User: What is the target?

Reply: It is a pyridoxamine 5'-phosphate oxidase N-terminal domain-containing protein from Scopulibacillus darangshiensis, or possibly one domain of it.

User: Here is its sequence: MNYNSGERYLQKKYGTEKQALAFYQNQMLSYLNSLMIDFIAEQDMVFISTANKTGECDASFKSGTKGFVRVLDQTTLAYPEYRGNGVMASLGNIYENPHIGLMFVDFFQHQVGLHVNGTADIIENDRFFQDILQDQTLKNTIYNSEGTKAERWVLISLNEAYIHCSKHIPVLKRTKHNGLTETGKQKTTGDFFQTRKNKS

The starting 78-residue minibinder is: SIQRSPEFRREGRRAARRVLGDRELRSFYVLLNRRGEFVVTVIRLNARGKILALPEEEARRAKRAIRRVARRVARRLR

Backbone model:
């Protein structure tokens, strides 16, 4: 009897159980293989999903230097949390609901994605370097890349990893601009959508 | 913290070695999280800092062995 989860219920109801079991057996891992580790090390972007204790979701986009999401072993990842606007929406969700989904997408070279789902823990930056990073080579590598920019880290214990189908991933190209638009203007302001209450 | 205990470091490495044999760990660590769980990481790196894969079952067994040591040390440190 497989009615313990929504997807299993729907698979049975609509007759896709055999296809789904084949996917679980052949496409889904409970660890990162060498190719997934290499793939993550090439990424400078990730999409992150979190939810509060009542299931209200947040989707976030994180970026950094190539490989800023650190693979610490085949079932453990960590990413830095930089100073932001102080809202801490994803961290607040993690605090009360540890489930996290990551989606890496390579739009440029391979046109493939990788889902990584698991549970997250929040670690202050000094504790991360002091207590978690015990290997001096790894500590030096991460410190040389990040310095003291991160305020804290999200440590992820992986539950599952699986391919995101390339069928609908668009082909993009990177540009060589220096952070300005074609006209030399600065990037978009924080009030792009013009939501400030006192503007009426 | 448990991670800094000489007993944990010594006994954790011994426990991991029993599982991994000749495969030397660069490091391992434990976090006791807010939910009371011991989150264990085991790290093997090459000289360039790239993660060296362990066979999945051996990695799981090593983590379980280290977790058992962490629980024992935590009881003694109370």

Where is the site?

Reply: It spans target strands carrying Leu72, Asp73 and Asp121, loops carrying Tyr31, Gln74 and Asp135, and nearby helices. All structures here are computed, and effects on binding are judged from those models rather than measured.

User: In the binder's second helix, Glu56 hydrogen-bonds to target Ser30 and packs against Tyr31. What does Glu56 to Pro do?

Reply: It is predicted to be advantageous and becomes the current lead. Pro56 gives up the hydrogen bond but stays against Tyr31. Proline often stacks well on aromatic rings, which may explain the gain.

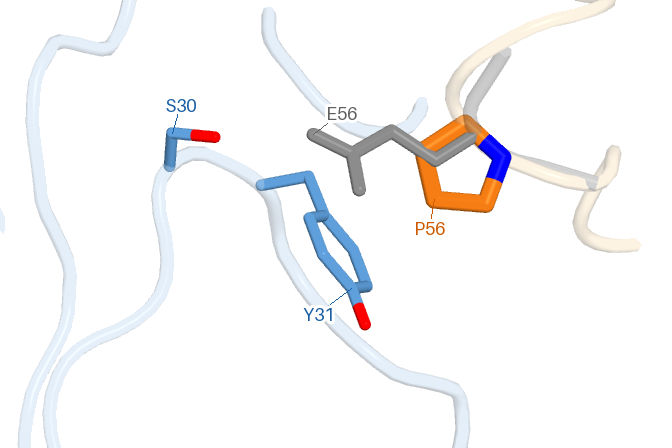
Glu56 to Pro beside target Ser30 and Tyr31, with the old side chain gray, the new one orange and target residues blue. Dashes in these pictures mark polar contacts in a single prediction; the description keeps to bonds found in a majority of the models.

User: Binder Ala53, in a loop, rests on target Gln74. What about Ala53 to Leu?

Reply: This replacement is computed to be favorable and is kept. Leucine reaches target Ser34 as well as Gln74, probably filling space that alanine leaves open.

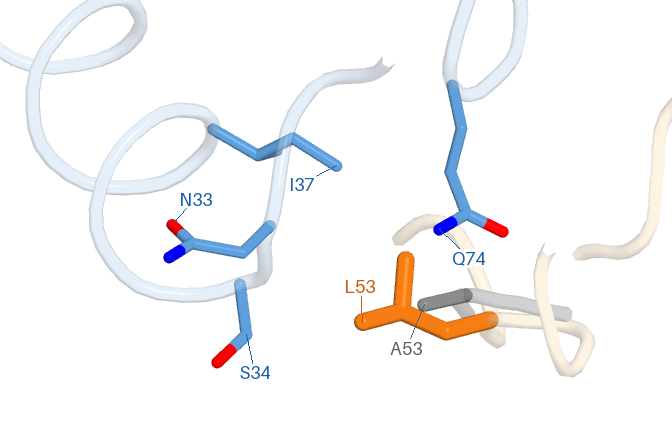
Ala53 to Leu with target Asn33, Ser34, Ile37 and Gln74.

User: Phe28, in the binder's first strand, has no steady target contact. And Phe28 to Leu?

Reply: Predicted to be advantageous, it joins the current lead. Leu28 forms a backbone hydrogen bond to target Gln134, and binder Ser27 gains one to the backbone of target Ile132. The smaller side chain may let the strand settle closer.

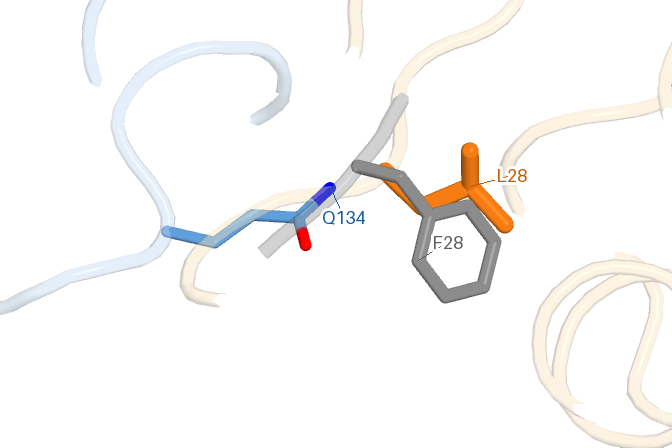
Phe28 to Leu beside target Gln134.

User: Thr41, in the binder's second strand, packs against target Leu72 and Thr76. How does Thr41 to Ile fare?

Reply: It is predicted to be severely damaging, with no reliable bound arrangement. Threonine's small size or its hydroxyl may matter here.

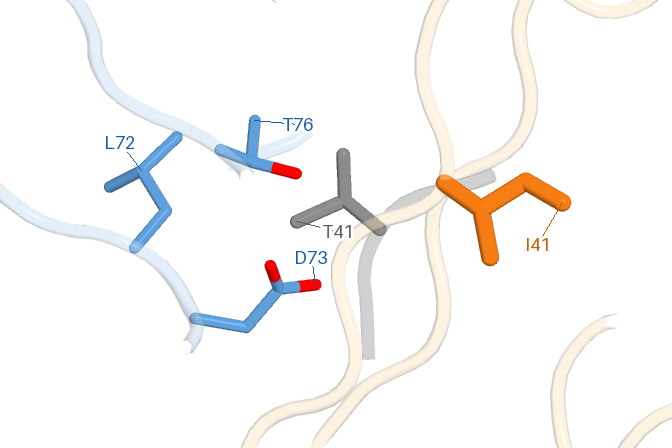
Thr41 to Ile, overlaid on the earlier pose, with target Leu72, Asp73 and Thr76.

User: Binder loop residue Arg35 touches target Pro98 and forms a salt bridge with Asp121. What happens with Arg35 to Pro?

Reply: The design is computed to be highly unfavorable, and its placement becomes uncertain. Proline cannot form the salt bridge and may also distort the loop.

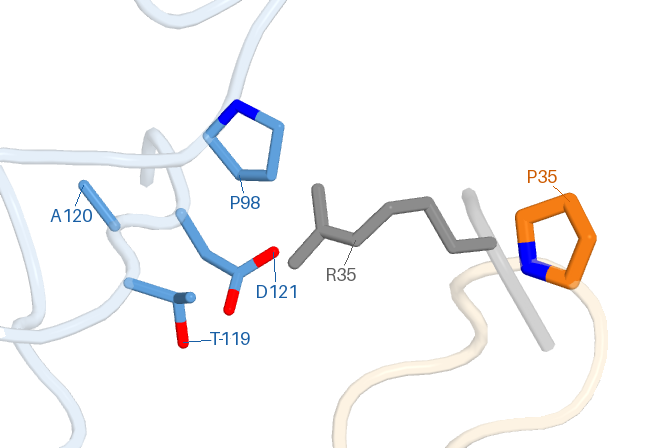
Arg35 to Pro, overlaid on the earlier pose, near target Pro98 and Asp121.

User: Glu37, in the binder's second strand, makes no lasting target contact. What about Glu37 to Arg?

Reply: The charge reversal is predicted to be very damaging. Arginine makes no lasting contact either, so the contacts do not explain this.

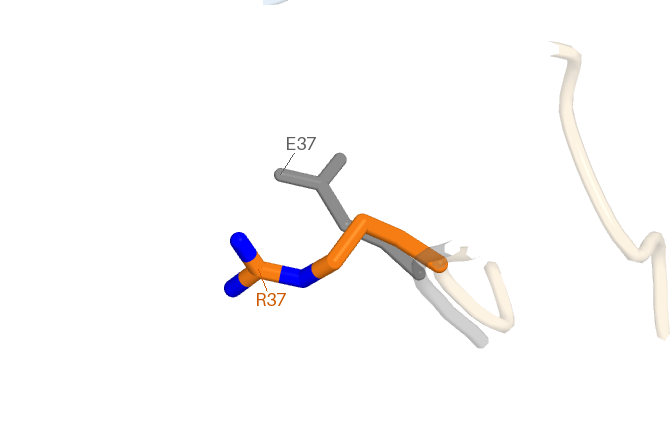
Glu37 to Arg, with no target residue close enough to draw.

User: On the same strand, Ile43 packs against target Leu72 and Leu138. And Ile43 to Arg?

Reply: That is computed to be unfavorable. Arginine keeps both contacts and adds hydrogen bonds to the backbone of target Ile132 and Leu133. However, binder Arg4 and Ser27 lose theirs to target Gln130 and Ile132, so the longer side chain may unsettle its surroundings.

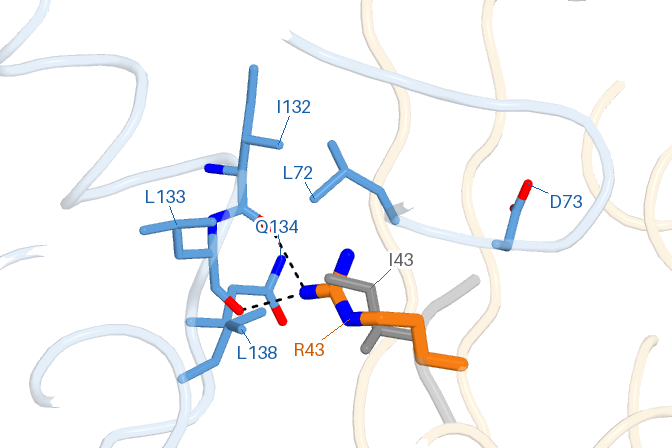
Ile43 to Arg among target Leu72, Ile132, Leu133 and Leu138.

User: Back at binder Arg35, which contacts target Pro98 and Asp121, what does Arg35 to Leu do?

Reply: It is predicted to be severely damaging, leaving no dependable pose. Since leucine lacks proline's backbone restriction, losing the long, charged side chain is a plausible shared cause.

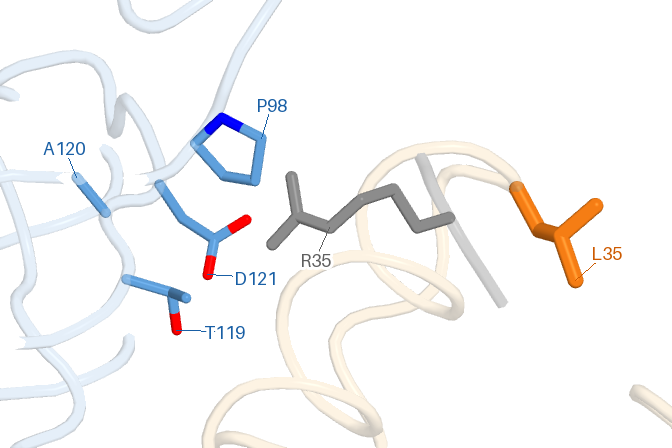
Arg35 to Leu, overlaid on the earlier pose, near target Pro98 and Asp121.

User: Consider Arg35 to Lys, Val39 to Ala and Leu53 to Asn together. Binder Val39 only grazes target Asp121, Leu155 and Ser157, while Leu53 rests on target Ser34 and Gln74.

Reply: The combination is computed to be strongly unfavorable, with no convincing complex. Keeping a positive charge at binder position 35 is not enough in this design, but no single replacement can be blamed.

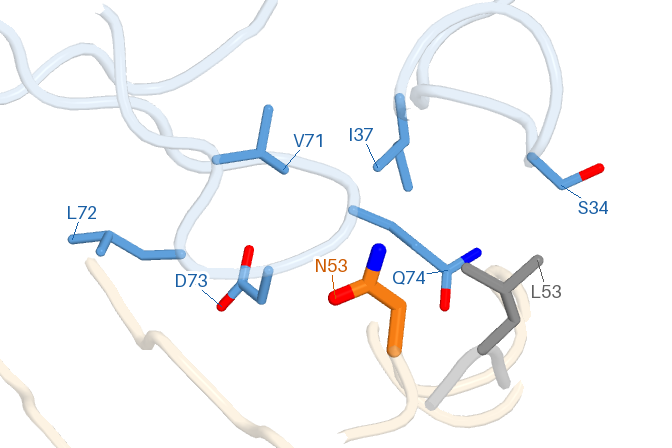
Leu53 to Asn, overlaid on the earlier pose, near target Ser34, Ile37 and Gln74.

User: What about Ile43 to Val, Leu53 to Gln and Lys63 to Glu? Besides the packing at the first two positions, Lys63 in the binder's second helix forms a salt bridge with target Asp73 and a hydrogen bond to Thr75.

Reply: Together they are predicted to be very damaging, and the binder has no trustworthy placement. Glutamate could repel Asp73, and the others may weaken packing, but these effects cannot be separated.

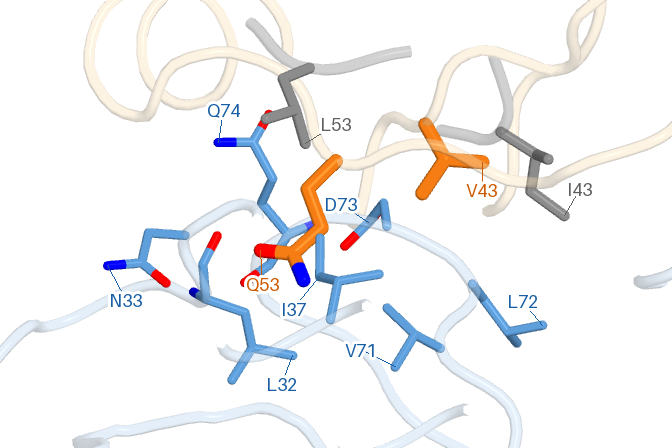
Leu53 to Gln and Ile43 to Val, overlaid on the earlier pose, near target Ile37, Leu72 and Gln74.

User: Arg26, in the binder's first strand, packs against target Asp135 and pairs with its charge. How does Arg26 to Ala fare alongside Arg35 to Gln and Leu53 to Met?

Reply: This design is computed to be unfavorable. Ala26 forms a backbone hydrogen bond with target Asp135, Gln35 still touches target Pro98, and Met53 additionally reaches target Asn33 and Ile37. Both salt bridges vanish, though, and binder Asn33 leaves target Asp121. Those losses may outweigh the added packing.

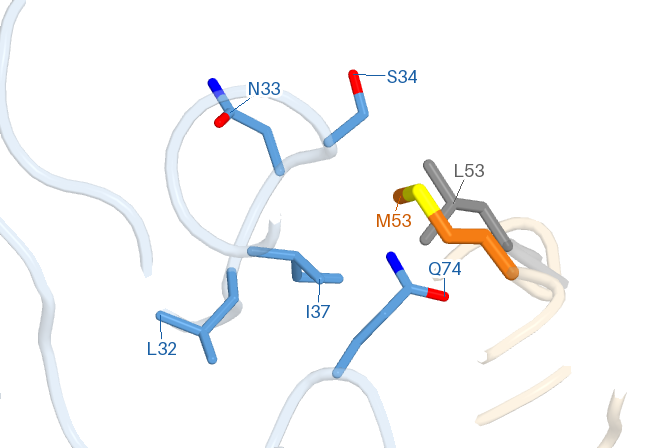
Leu53 to Met with target Asn33, Ser34, Ile37 and Gln74.

User: And Arg26 to Ile alone, at that contact with target Asp135?

Reply: It is predicted to be highly damaging. Isoleucine makes no steady contact, and binder Ser27 and Leu28 lose their hydrogen bonds to the target. The alanine design also lacks the salt bridge yet suffers less, so isoleucine's branched shape may contribute.

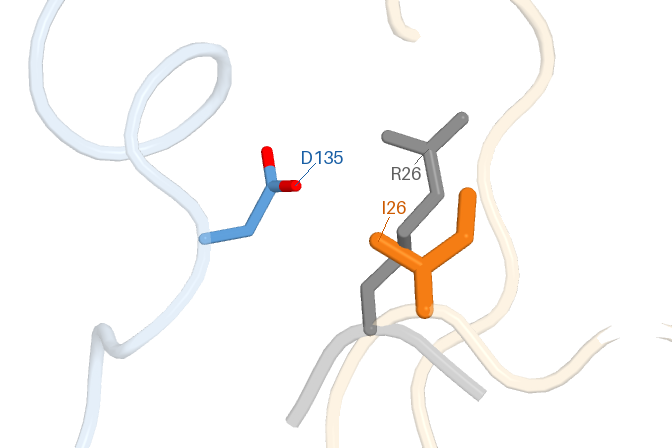
Arg26 to Ile beside target Asp135.

User: Binder loop residue Leu54 hydrogen-bonds through its backbone to target Gln74. What about Leu54 to Ile?

Reply: The replacement is computed to be unfavorable. That bond survives, and binder Lys50 gains a salt bridge with target Asp38, so the contacts offer no clear reason.

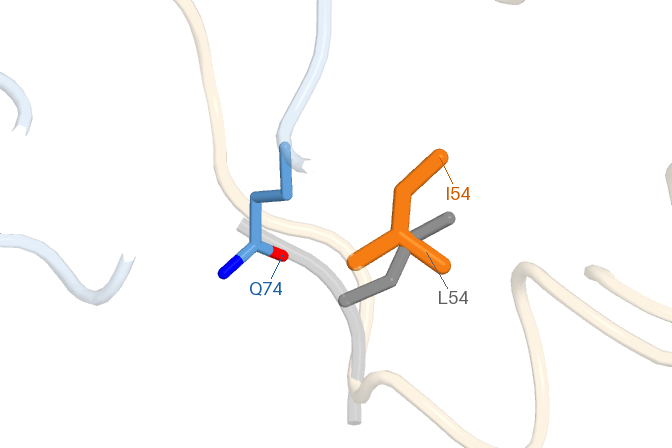
Leu54 to Ile beside target Gln74.

User: What does Lys63 to Ile do, where the binder meets target Asp73 and Thr75?

Reply: It is predicted to be severely damaging, with no well-defined docking. Isoleucine supplies neither the charge nor the hydrogen bond that this polar patch appears to need.

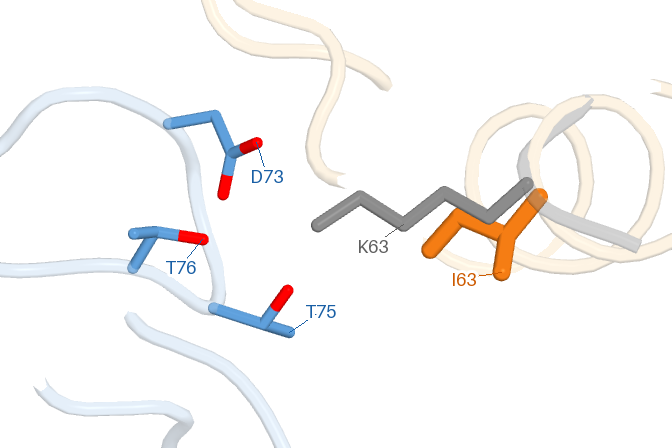
Lys63 to Ile, overlaid on the earlier pose, with target Asp73, Thr75 and Thr76.

User: Tyr29, in the binder's first strand, lies against target Asp131 and Ile132. And Tyr29 to Glu?

Reply: This is computed to be strongly unfavorable and yields no credible pose. Glutamate removes the ring's packing surface and probably brings a negative charge near Asp131.

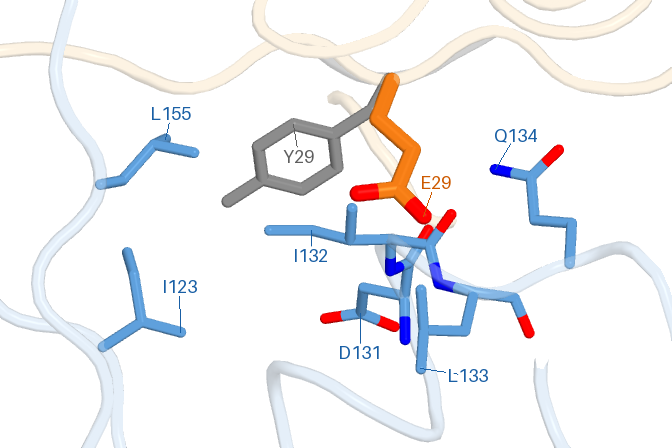
Tyr29 to Glu, overlaid on the earlier pose, near target Ile123, Asp131 and Ile132.

User: What about Glu37 to Arg, Leu54 to Ser and Ala59 to Leu together? Of these binder residues, only Leu54 has a steady contact, its backbone bond to target Gln74.

Reply: The trio is predicted to be advantageous and becomes the current lead. Ser54 keeps the bond, Leu59 in the second helix now packs against Gln74, and Arg37 has no steady contact. The new packing may help, but none of the three can take the credit. Glu37 to Arg alone is computed to be very unfavorable, so context evidently matters.

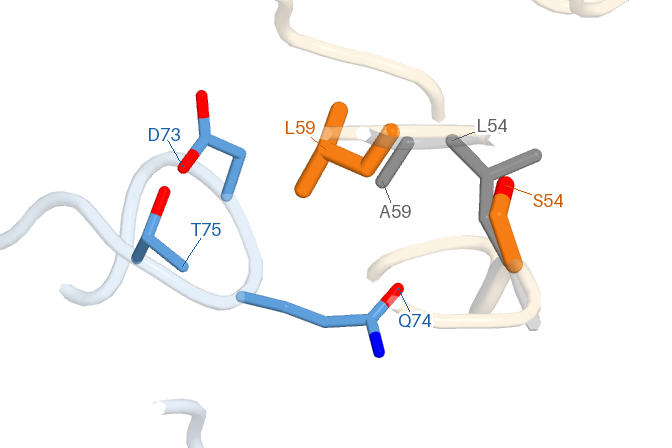
Leu54 to Ser and Ala59 to Leu near target Asp73, Gln74 and Thr75.

User: Val40, in the binder's second strand, just brushes target Asp73 and Thr76. How does Val40 to Ile fare?

Reply: It is predicted to be tolerated, with essentially no change, and the current lead stands. Isoleucine makes the same marginal contacts, so its extra carbon seems to add little.

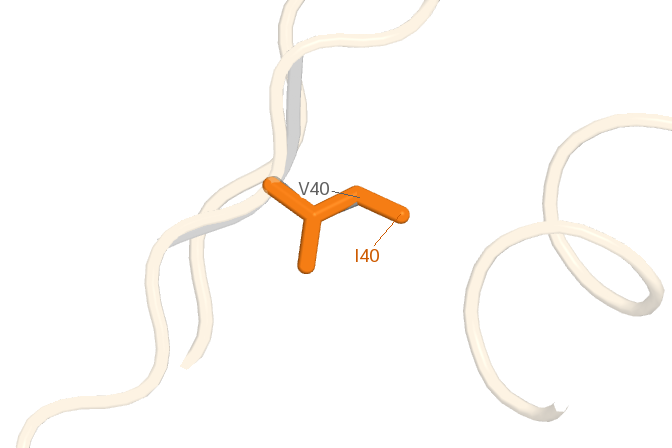
Val40 to Ile, with no target residue near enough to draw.

User: Which design is best overall?

Reply: It carries Phe28 to Leu, Glu37 to Arg, Ala53 to Leu, Leu54 to Ser, Glu56 to Pro and Ala59 to Leu. It is predicted to be far better than the start, with a confidently modelled interface.

Its sequence is: SIQRSPEFRREGRRAARRVLGDRELRSLYVLLNRRGRFVVTVIRLNARGKILLSPPEELRRAKRAIRRVARRVARRLR

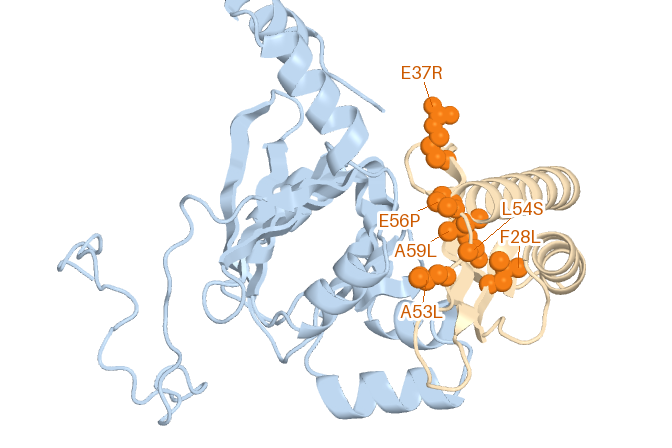
The final complex, with the target pale blue, the binder pale orange and side chains that differ from the start as orange spheres.

User: What does this target want from a binder?

Reply: The predictions favor positive side chains near its aspartates: binder Arg26 at Asp135 and Lys63 at Asp73. They also favor keeping binder Arg35 by target Pro98, although its salt bridge to Asp121 is absent from the final model.

For packing, they favor the binder's aromatic Tyr29 on target Ile132, small Thr41 and hydrophobic Ile43 on target Leu72, and Pro56 on target Tyr31. Binder Leu53 suits target Gln74, as does Leu59 within its combination. Backbone hydrogen bonds from binder Leu28, Val42 and Ser54 reach target Gln134, Asp73 and Gln74.

The predictions argue against hydrophobic replacements at the binder's charged contacts, an acid at position 29, isoleucine at 41 or 54, and arginine at 43 or, on its own, at 37.